# Side-chain preferences of a minibinder against a Bacteroidota putative phosphoesterase

The binder covers a surface of helices and loops on a putative phosphoesterase from Bacteroidota, where aromatic side chains lie among acidic and basic ones. All structures and outcomes here are computed, so they are plausible predictions that no measurement has verified.

Target sequence: MSSLSIQYCSDLHLEFPENEKFLKDKPIIPKANILILAGDIVPLKVMDKFNWFWDKLSEDFERVYWVPGNHEYYHGNLSKYNGRLSMKIRNNISLVNNFVVTENGVRLIFSTLWSRIKLENKWVIERRLNDFHLIKNGEYTFTSESYNRLHKKSLEFVTGELKKAKQNKVVVCSHHVPTFLNYPEKYKGDSINDAFATELFPLIEEYQPEAWIFGHHHWNHAPFTIGKTQMLTNQLGYVRNNEHEQFNASEFIKI

Starting 65-residue minibinder: MEEVEPTKDGLKVLFDPYDEIAYIDAREDSPEQIIRMLRDAGFTKEGTEALVEAAERIAKALEEQ

Folding the sequences together gives this model.
Amino acid sequence: MSSLSIQYCSDLHLEFPENEKFLKDKPIIPKANILILAGDIVPLKVMDKFNWFWDKLSEDFERVYWVPGNHEYYHGNLSKYNGRLSMKIRNNISLVNNFVVTENGVRLIFSTLWSRIKLENKWVIERRLNDFHLIKNGEYTFTSESYNRLHKKSLEFVTGELKKAKQNKVVVCSHHVPTFLNYPEKYKGDSINDAFATELFPLIEEYQPEAWIFGHHHWNHAPFTIGKTQMLTNQLGYVRNNEHEQFNASEFIKI
Amino acid sequence: MEEVEPTKDGLKVLFDPYDEIAYIDAREDSPEQIIRMLRDAGFTKEGTEALVEAAERIAKALEEQ
């Protein structure tokens, strides 16, 4: 069985004109058979405005897995995508959440993950973050309580799949950040960090997946490890704010 | 495109491309917190600086009431 090559990126934010222009000028360079998009690629409501992007990815990769981030649900309704999600965008591109696949004997575990918002931070987070203004959940605007239920279910799914995969190499992909290790120092202690990261060091240390890919905070750093687990991120971020300088159009790993 | 509306406690900001919203509280949000909120929403650096200054002016006006 040949090794599996996985290319990854996140936070492409195609809905921002500067980001779309950047990716047209400096496109993703295919270096692996599988591409994982770790969320915040484009809101689902407007994804059909970017067929040039989806068509190009479909041509360039054997398989693309798209994990939704929080921005995918902006101006939309989360209840349409609840639970286990696997939805075809192209023949070889799937939007996946709380879902697992096996590729070349490697188990790929996909979950937005979310994070846990502490009660003392509920009100400031709900005011400051557009998740709570632009996302509906059924008849109601999204709340920190609903957010926390999504996180609880996502974490239960990821944990369960890690337990099941004792004999396989495993890669996990989340949108939200799975650890505060190497978290931006300028944001240390900020109450809104609850909406960006959850500390899963004990989970990662116990189950030792081969890699964990994530995005969301628009802060790139070199890969680091928790035990043998490679902690990986490759985020474009907002080009208008120069968050793209460390983005790599061809970042991949071999498993 | 940004639209800025005063509120009794600060500013409501609407901006493109998808009518994103920011609710700045002039008293409760520090300049650093406003900067992070607007950066996370994709607002420009220049626009962010202008809104921080506007929030500071509103906070002073609210104290004088």

Variant 1. With R39Y applied, predicted binding is greatly reduced. R39, in the binder's first helix, hydrogen-bonds to target Y187 and forms a salt bridge with target E243. The variant has no reliable pose, plausibly because a neutral ring cannot replace that charge pair.

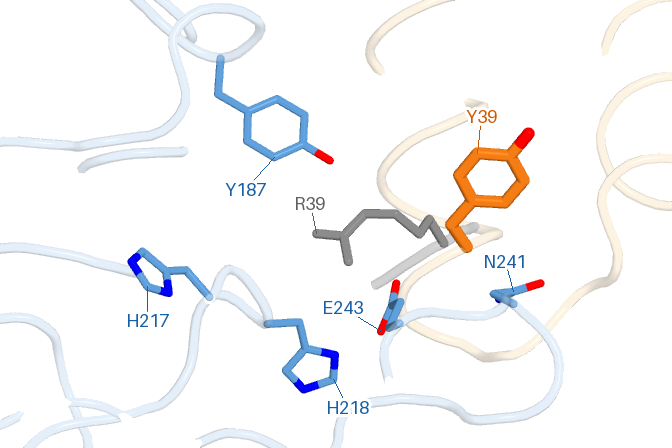
R39Y overlaid on the earlier pose near target Y187 and E243, with the old side chain gray, the new one orange and target residues blue. Dashes in these pictures mark polar contacts in a single prediction; some don't hold up in repeat predictions, and the text doesn't count them.

Variant 2. For D40E, we expect stronger binding than the starting design's. Both acids at this first-helix position rest against target F196 and make a backbone hydrogen bond to target Y238. Glutamate's extra methylene may improve the fit, though the unchanged contacts do not show this. D40E is carried forward.

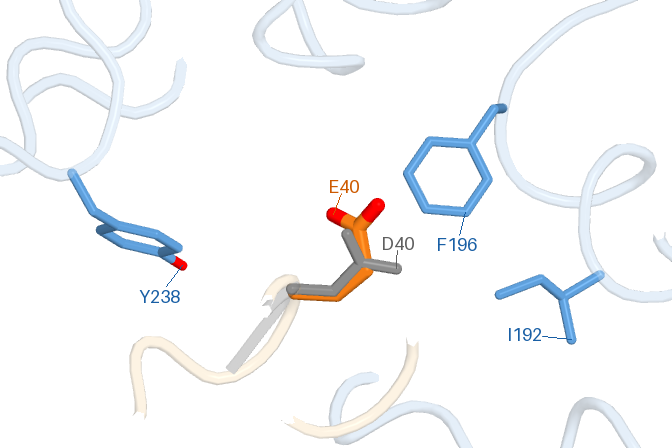
D40E with target I192, F196 and Y238.

Variant 3. The edit is E40R, and modelled affinity worsens sharply. Binder E40 contacts target F196 and Y238, whereas the arginine variant cannot be placed with confidence. Reversed charge, added bulk or both may be responsible.

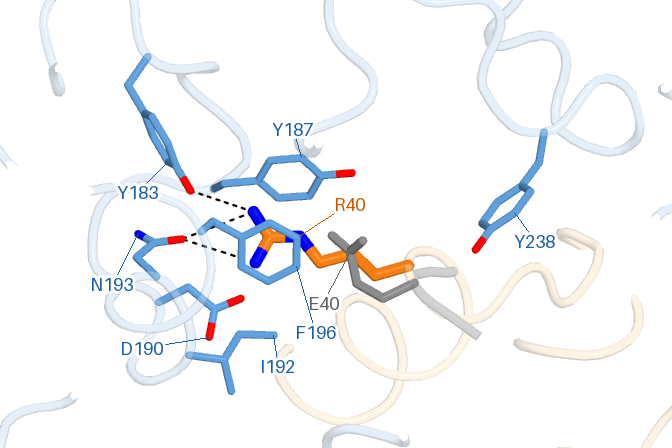
E40R with target Y187, F196 and Y238.

Variant 4. Taken on its own, R39D is predicted to strongly disfavor binding. Binder R39 engages target Y187 and E243 despite the nearby positive charge of target K186. Aspartate is shorter and would likely repel E243, which may explain why no dependable pose emerges.

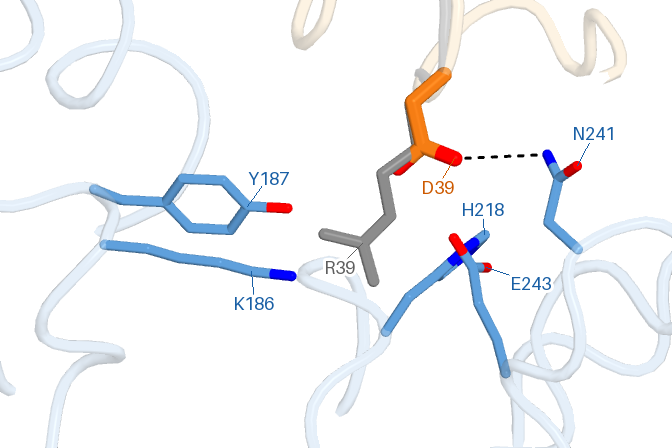
R39D with target K186, Y187 and E243.

Variant 5. With D19H applied, computed binding is reduced. Binder loop residue D19 only grazes target H75 and L134, and histidine makes no lasting contact. Binder I21 also loses its packing against target L134, suggesting an indirect effect through the loop's shape.

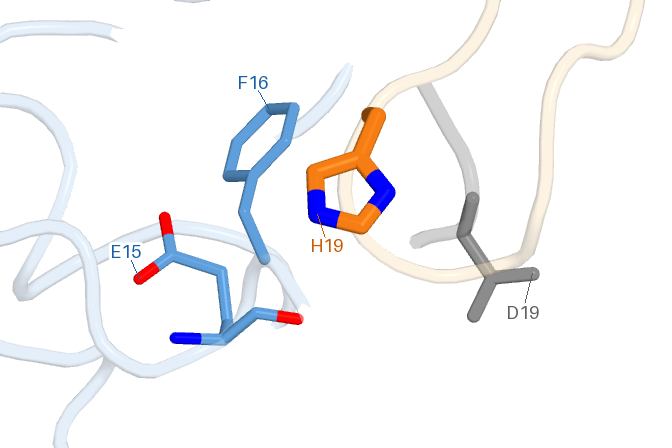
D19H near target E15 and F16, with the old binder overlaid on the new pose.

Variant 6. For D29N, we expect much weaker binding than with the best design so far. Binder loop residue D29 forms salt bridges with target R127 and R128. Asparagine is similar in size but neutral, so the variant's uncertain placement points to a need for the charge.

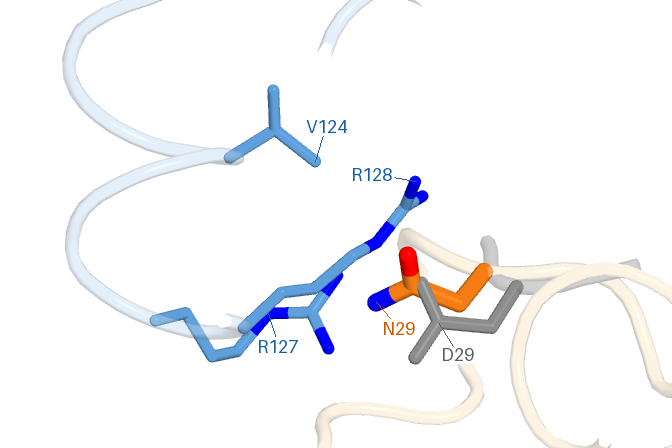
D29N overlaid on the earlier pose near target R127 and R128.

Variant 7. The edit is G42H, and predicted affinity falls steeply. Binder G42 makes a backbone hydrogen bond to target R240, while histidine leaves the complex without a convincing arrangement. This loop may need glycine's small size or its unusual backbone angles.

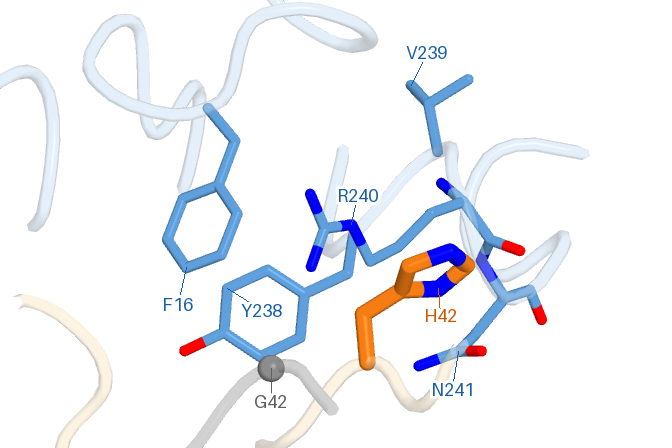
G42H overlaid on the earlier pose near target Y238, R240 and N241.

Variant 8. On its own, Y23D appears to strongly disfavor binding in the model. Y23, on the binder's third strand, lies against target R127 and H133 and makes a backbone hydrogen bond to R127. Aspartate yields no reliable pose, suggesting that a possible charge pair cannot replace the ring's broad packing surface.

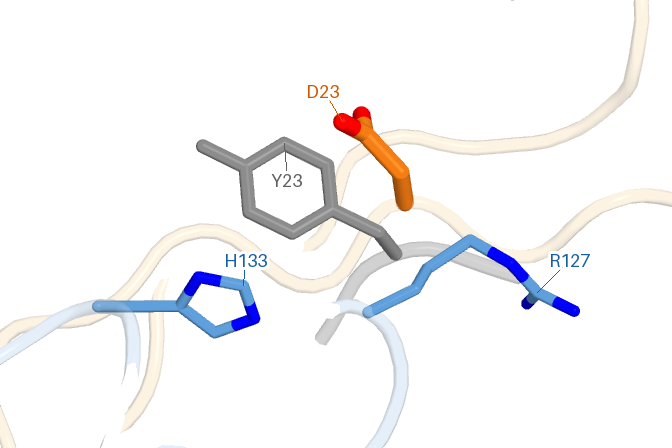
Y23D overlaid on the earlier pose near target R127 and H133.

Variant 9. With D29S applied, binding is predicted to be greatly reduced. Serine cannot reproduce the binder loop's salt bridges to target R127 and R128, and the pose becomes uncertain. As with asparagine, polarity without charge seems insufficient.

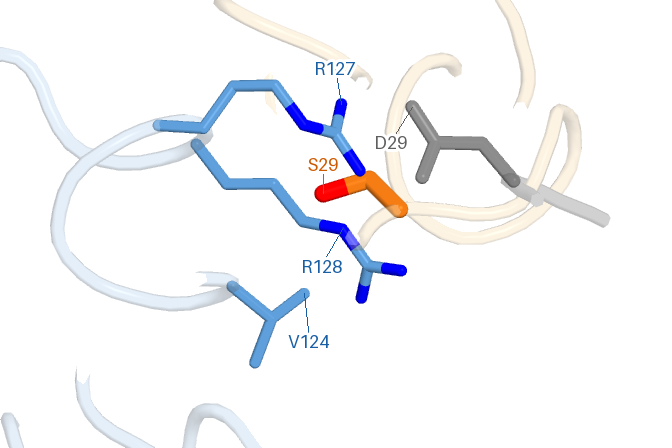
D29S overlaid on the earlier pose near target R127 and R128.

Variant 10. For I35R, we expect stronger binding than with the best design so far. Neither residue at this first-helix position touches the target consistently, but binder K45 gains a hydrogen bond to the backbone of target N241. The benefit is presumably indirect, by a route the contacts do not reveal. I35R is carried forward with D40E.

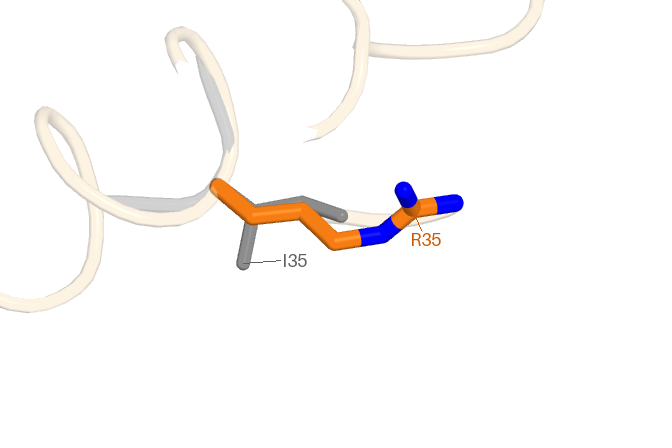
I35R, with no target residue close enough to be drawn.

Variant 11. The edit is Y18R, and computed affinity worsens greatly. Binder loop residue Y18 nestles against target E15, P43, V46, Y74 and H75. Arginine keeps the backbone hydrogen bond to H75 but packs against target F16 instead, close to the like charge of target R240. Binder K45 also loses packing and a hydrogen bond with target N241. Lost ring packing and repulsion probably both contribute.

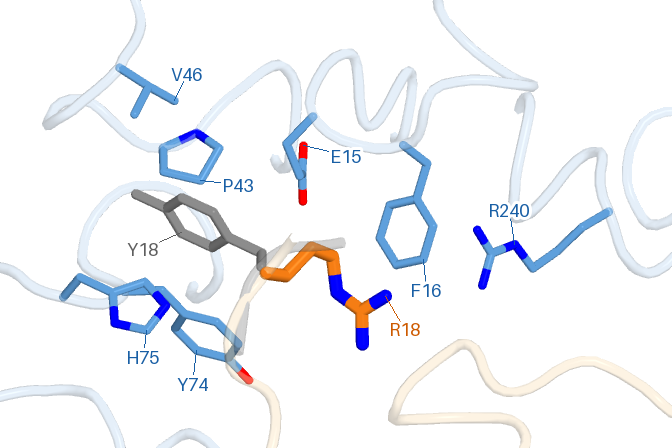
Y18R with target F16, V46, Y74, H75 and R240.

Variant 12. Taken alone, E40S is predicted to disfavor binding. Serine keeps the backbone hydrogen bond to target Y238 but loses the packing against target F196. Binder R39 loses its links to target H218 and E243, and binder K45 its hydrogen bond to the target N241 backbone. Glutamate's reach may therefore help seat neighboring residues.

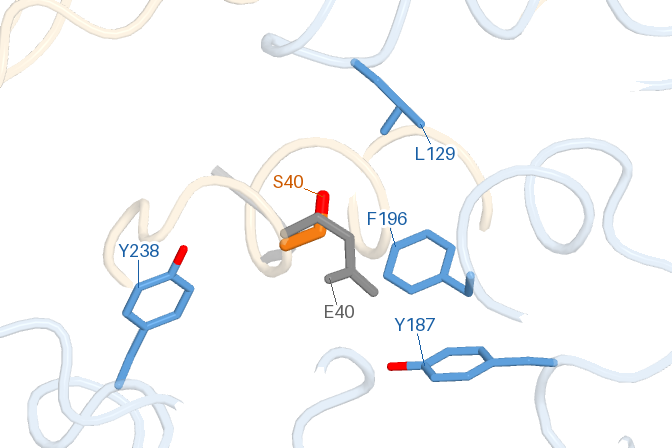
E40S with target F196 and Y238.

Variant 13. With I21T applied, modelled binding is much reduced. I21, on the binder's third strand, makes a backbone hydrogen bond to target N130, whereas threonine holds no stable contact. Binder P17, Y18 and Y23 also lose packing against target P17, P43 and R127, respectively. The smaller, more polar side chain may unsettle the strand and its preceding loop.

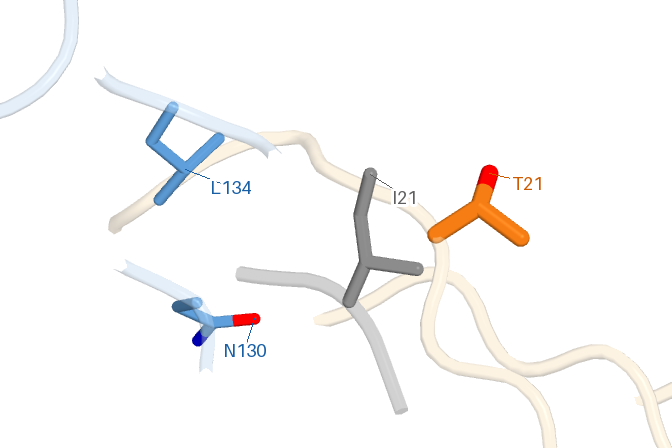
I21T with target N130 and L134.

Variant 14. For R36Q, we expect far weaker binding than with the best design so far. R36, in the binder's first helix, hydrogen-bonds to target Y183 and N193, packs against target Y187, D190 and I192, and forms a salt bridge with D190. Shorter, neutral glutamine probably cannot sustain this network, and no trustworthy pose results.

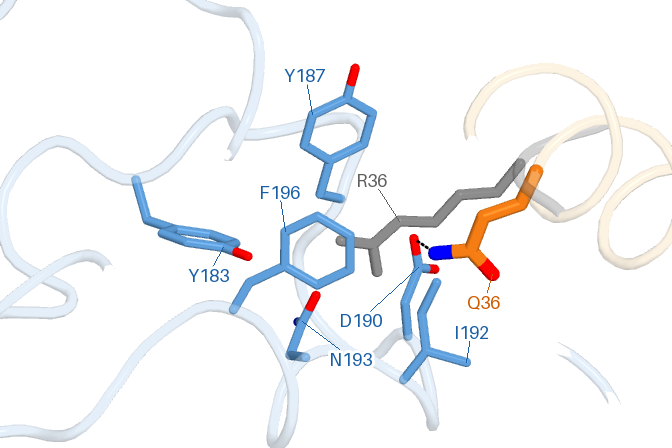
R36Q with target Y183, Y187, D190 and N193.

Variant 15. The edit is E20L, and predicted affinity improves. E20, on the binder's third strand, only brushes target H71, Y74, N130 and L134. Leucine packs against target F16 and Y74, and binder D19 gains a backbone hydrogen bond to target H75. A nonpolar side chain likely suits these rings better than an acid does. E20L is carried forward with D40E and I35R.

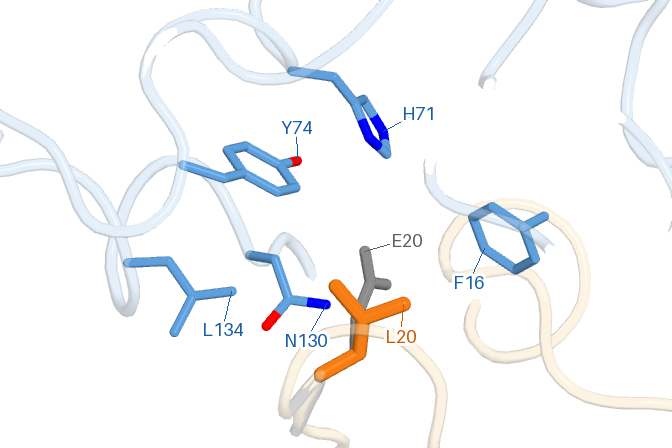
E20L with target F16, H71 and Y74.

Variant 16. By itself, E40L is predicted to strongly disfavor binding. Leucine retains glutamate's contacts with target F196 and Y238, so these do not explain the result. Binder R39 now packs against target E243, but sits near the like charge of target K186 and loses its hydrogen bond to the target H218 backbone. Binder E28 also loses its salt bridge with target R127. Leucine's branching or lack of charge may shift the first helix.

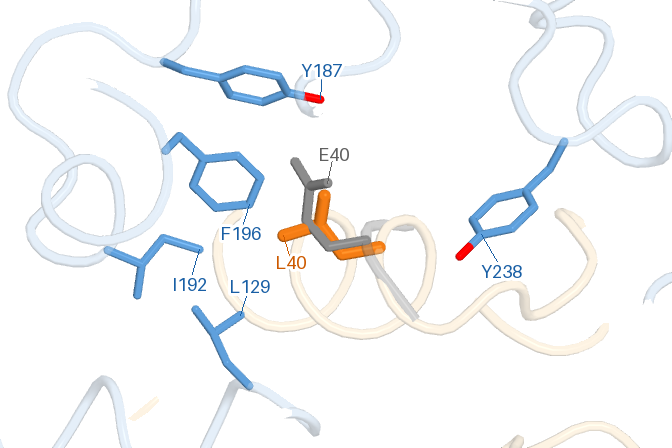
E40L with target Y187, F196 and Y238.

Variant 17. With D25L applied, expected binding is greatly reduced. D25, on the binder's third strand, has only marginal contact with target R127, yet the leucine variant has no settled pose. The contacts leave this unexplained, although longer-range attraction to R127 could matter.

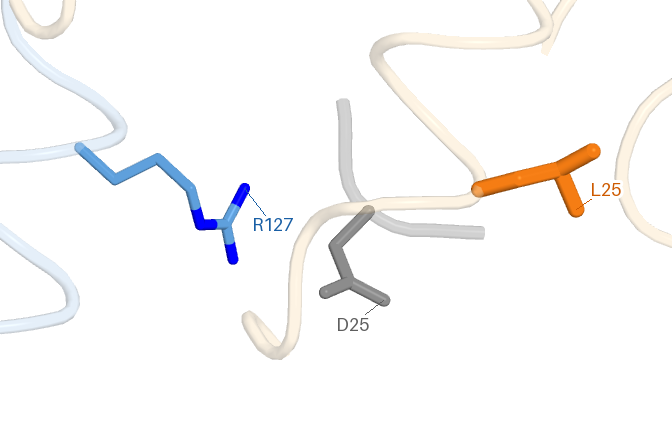
D25L overlaid on the earlier pose near target R127.

Variant 18. For Y18D, we expect much weaker binding than with the best design so far. Binder Y18 packs against target P43, V46, Y74 and H75, with hydrogen bonds to the last two. Aspartate gives no dependable placement. Together with Y18R, this suggests that the site prefers an aromatic ring to either charge.

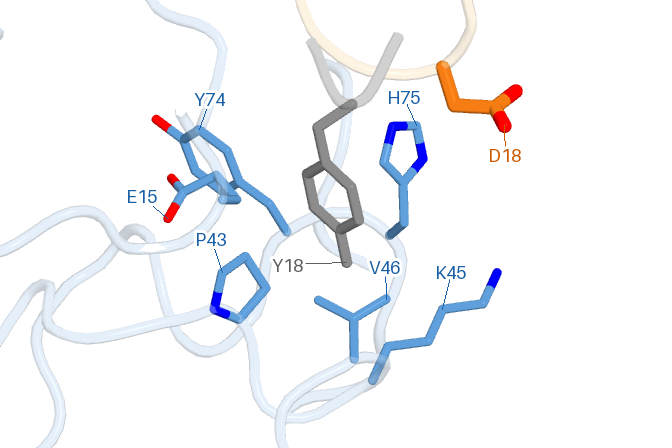
Y18D overlaid on the earlier pose near target P43, V46, Y74 and H75.

The best design overall is variant 15, which combines E20L, I35R and D40E. It ranks far above the starting design in predicted binding, and its interface is modelled with confidence.

Final sequence: MEEVEPTKDGLKVLFDPYDLIAYIDAREDSPEQIRRMLREAGFTKEGTEALVEAAERIAKALEEQ

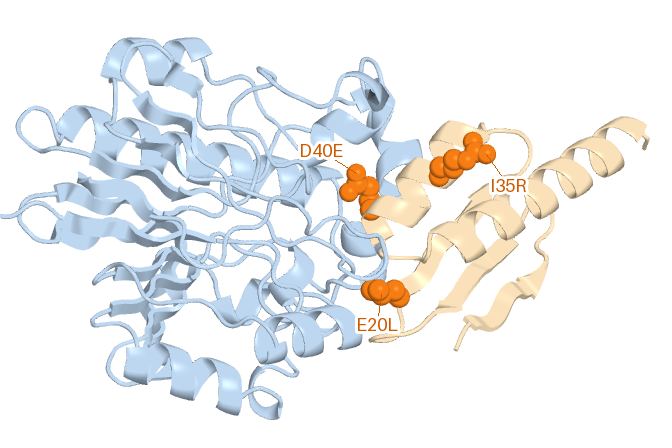
The final complex, with the target pale blue, the binder pale orange and the E20L, I35R and D40E side chains as orange spheres.

The predictions favor a binder that complements the target's charges, with an acid at binder position 29 facing target R127 and R128, and arginines at 36 and 39 facing target D190 and E243. At binder position 40, beside target F196, glutamate is preferred to aspartate, serine, leucine and arginine.

For packing, they favor tyrosine at binder position 18 against target P43, V46, Y74 and H75, leucine at 20 against target F16 and Y74, and tyrosine at 23 against target R127 and H133. Binder I21 and G42 supply backbone hydrogen bonds and appear to need a hydrophobic side chain and no side chain, respectively.

The modelled results argue against neutralizing or reversing the paired charges, replacing the tyrosines with charged residues, or adding bulk at binder position 42. They also caution against treating positions with little target contact as free to change, since binder D19, D25 and R35 are each favored over the alternative examined.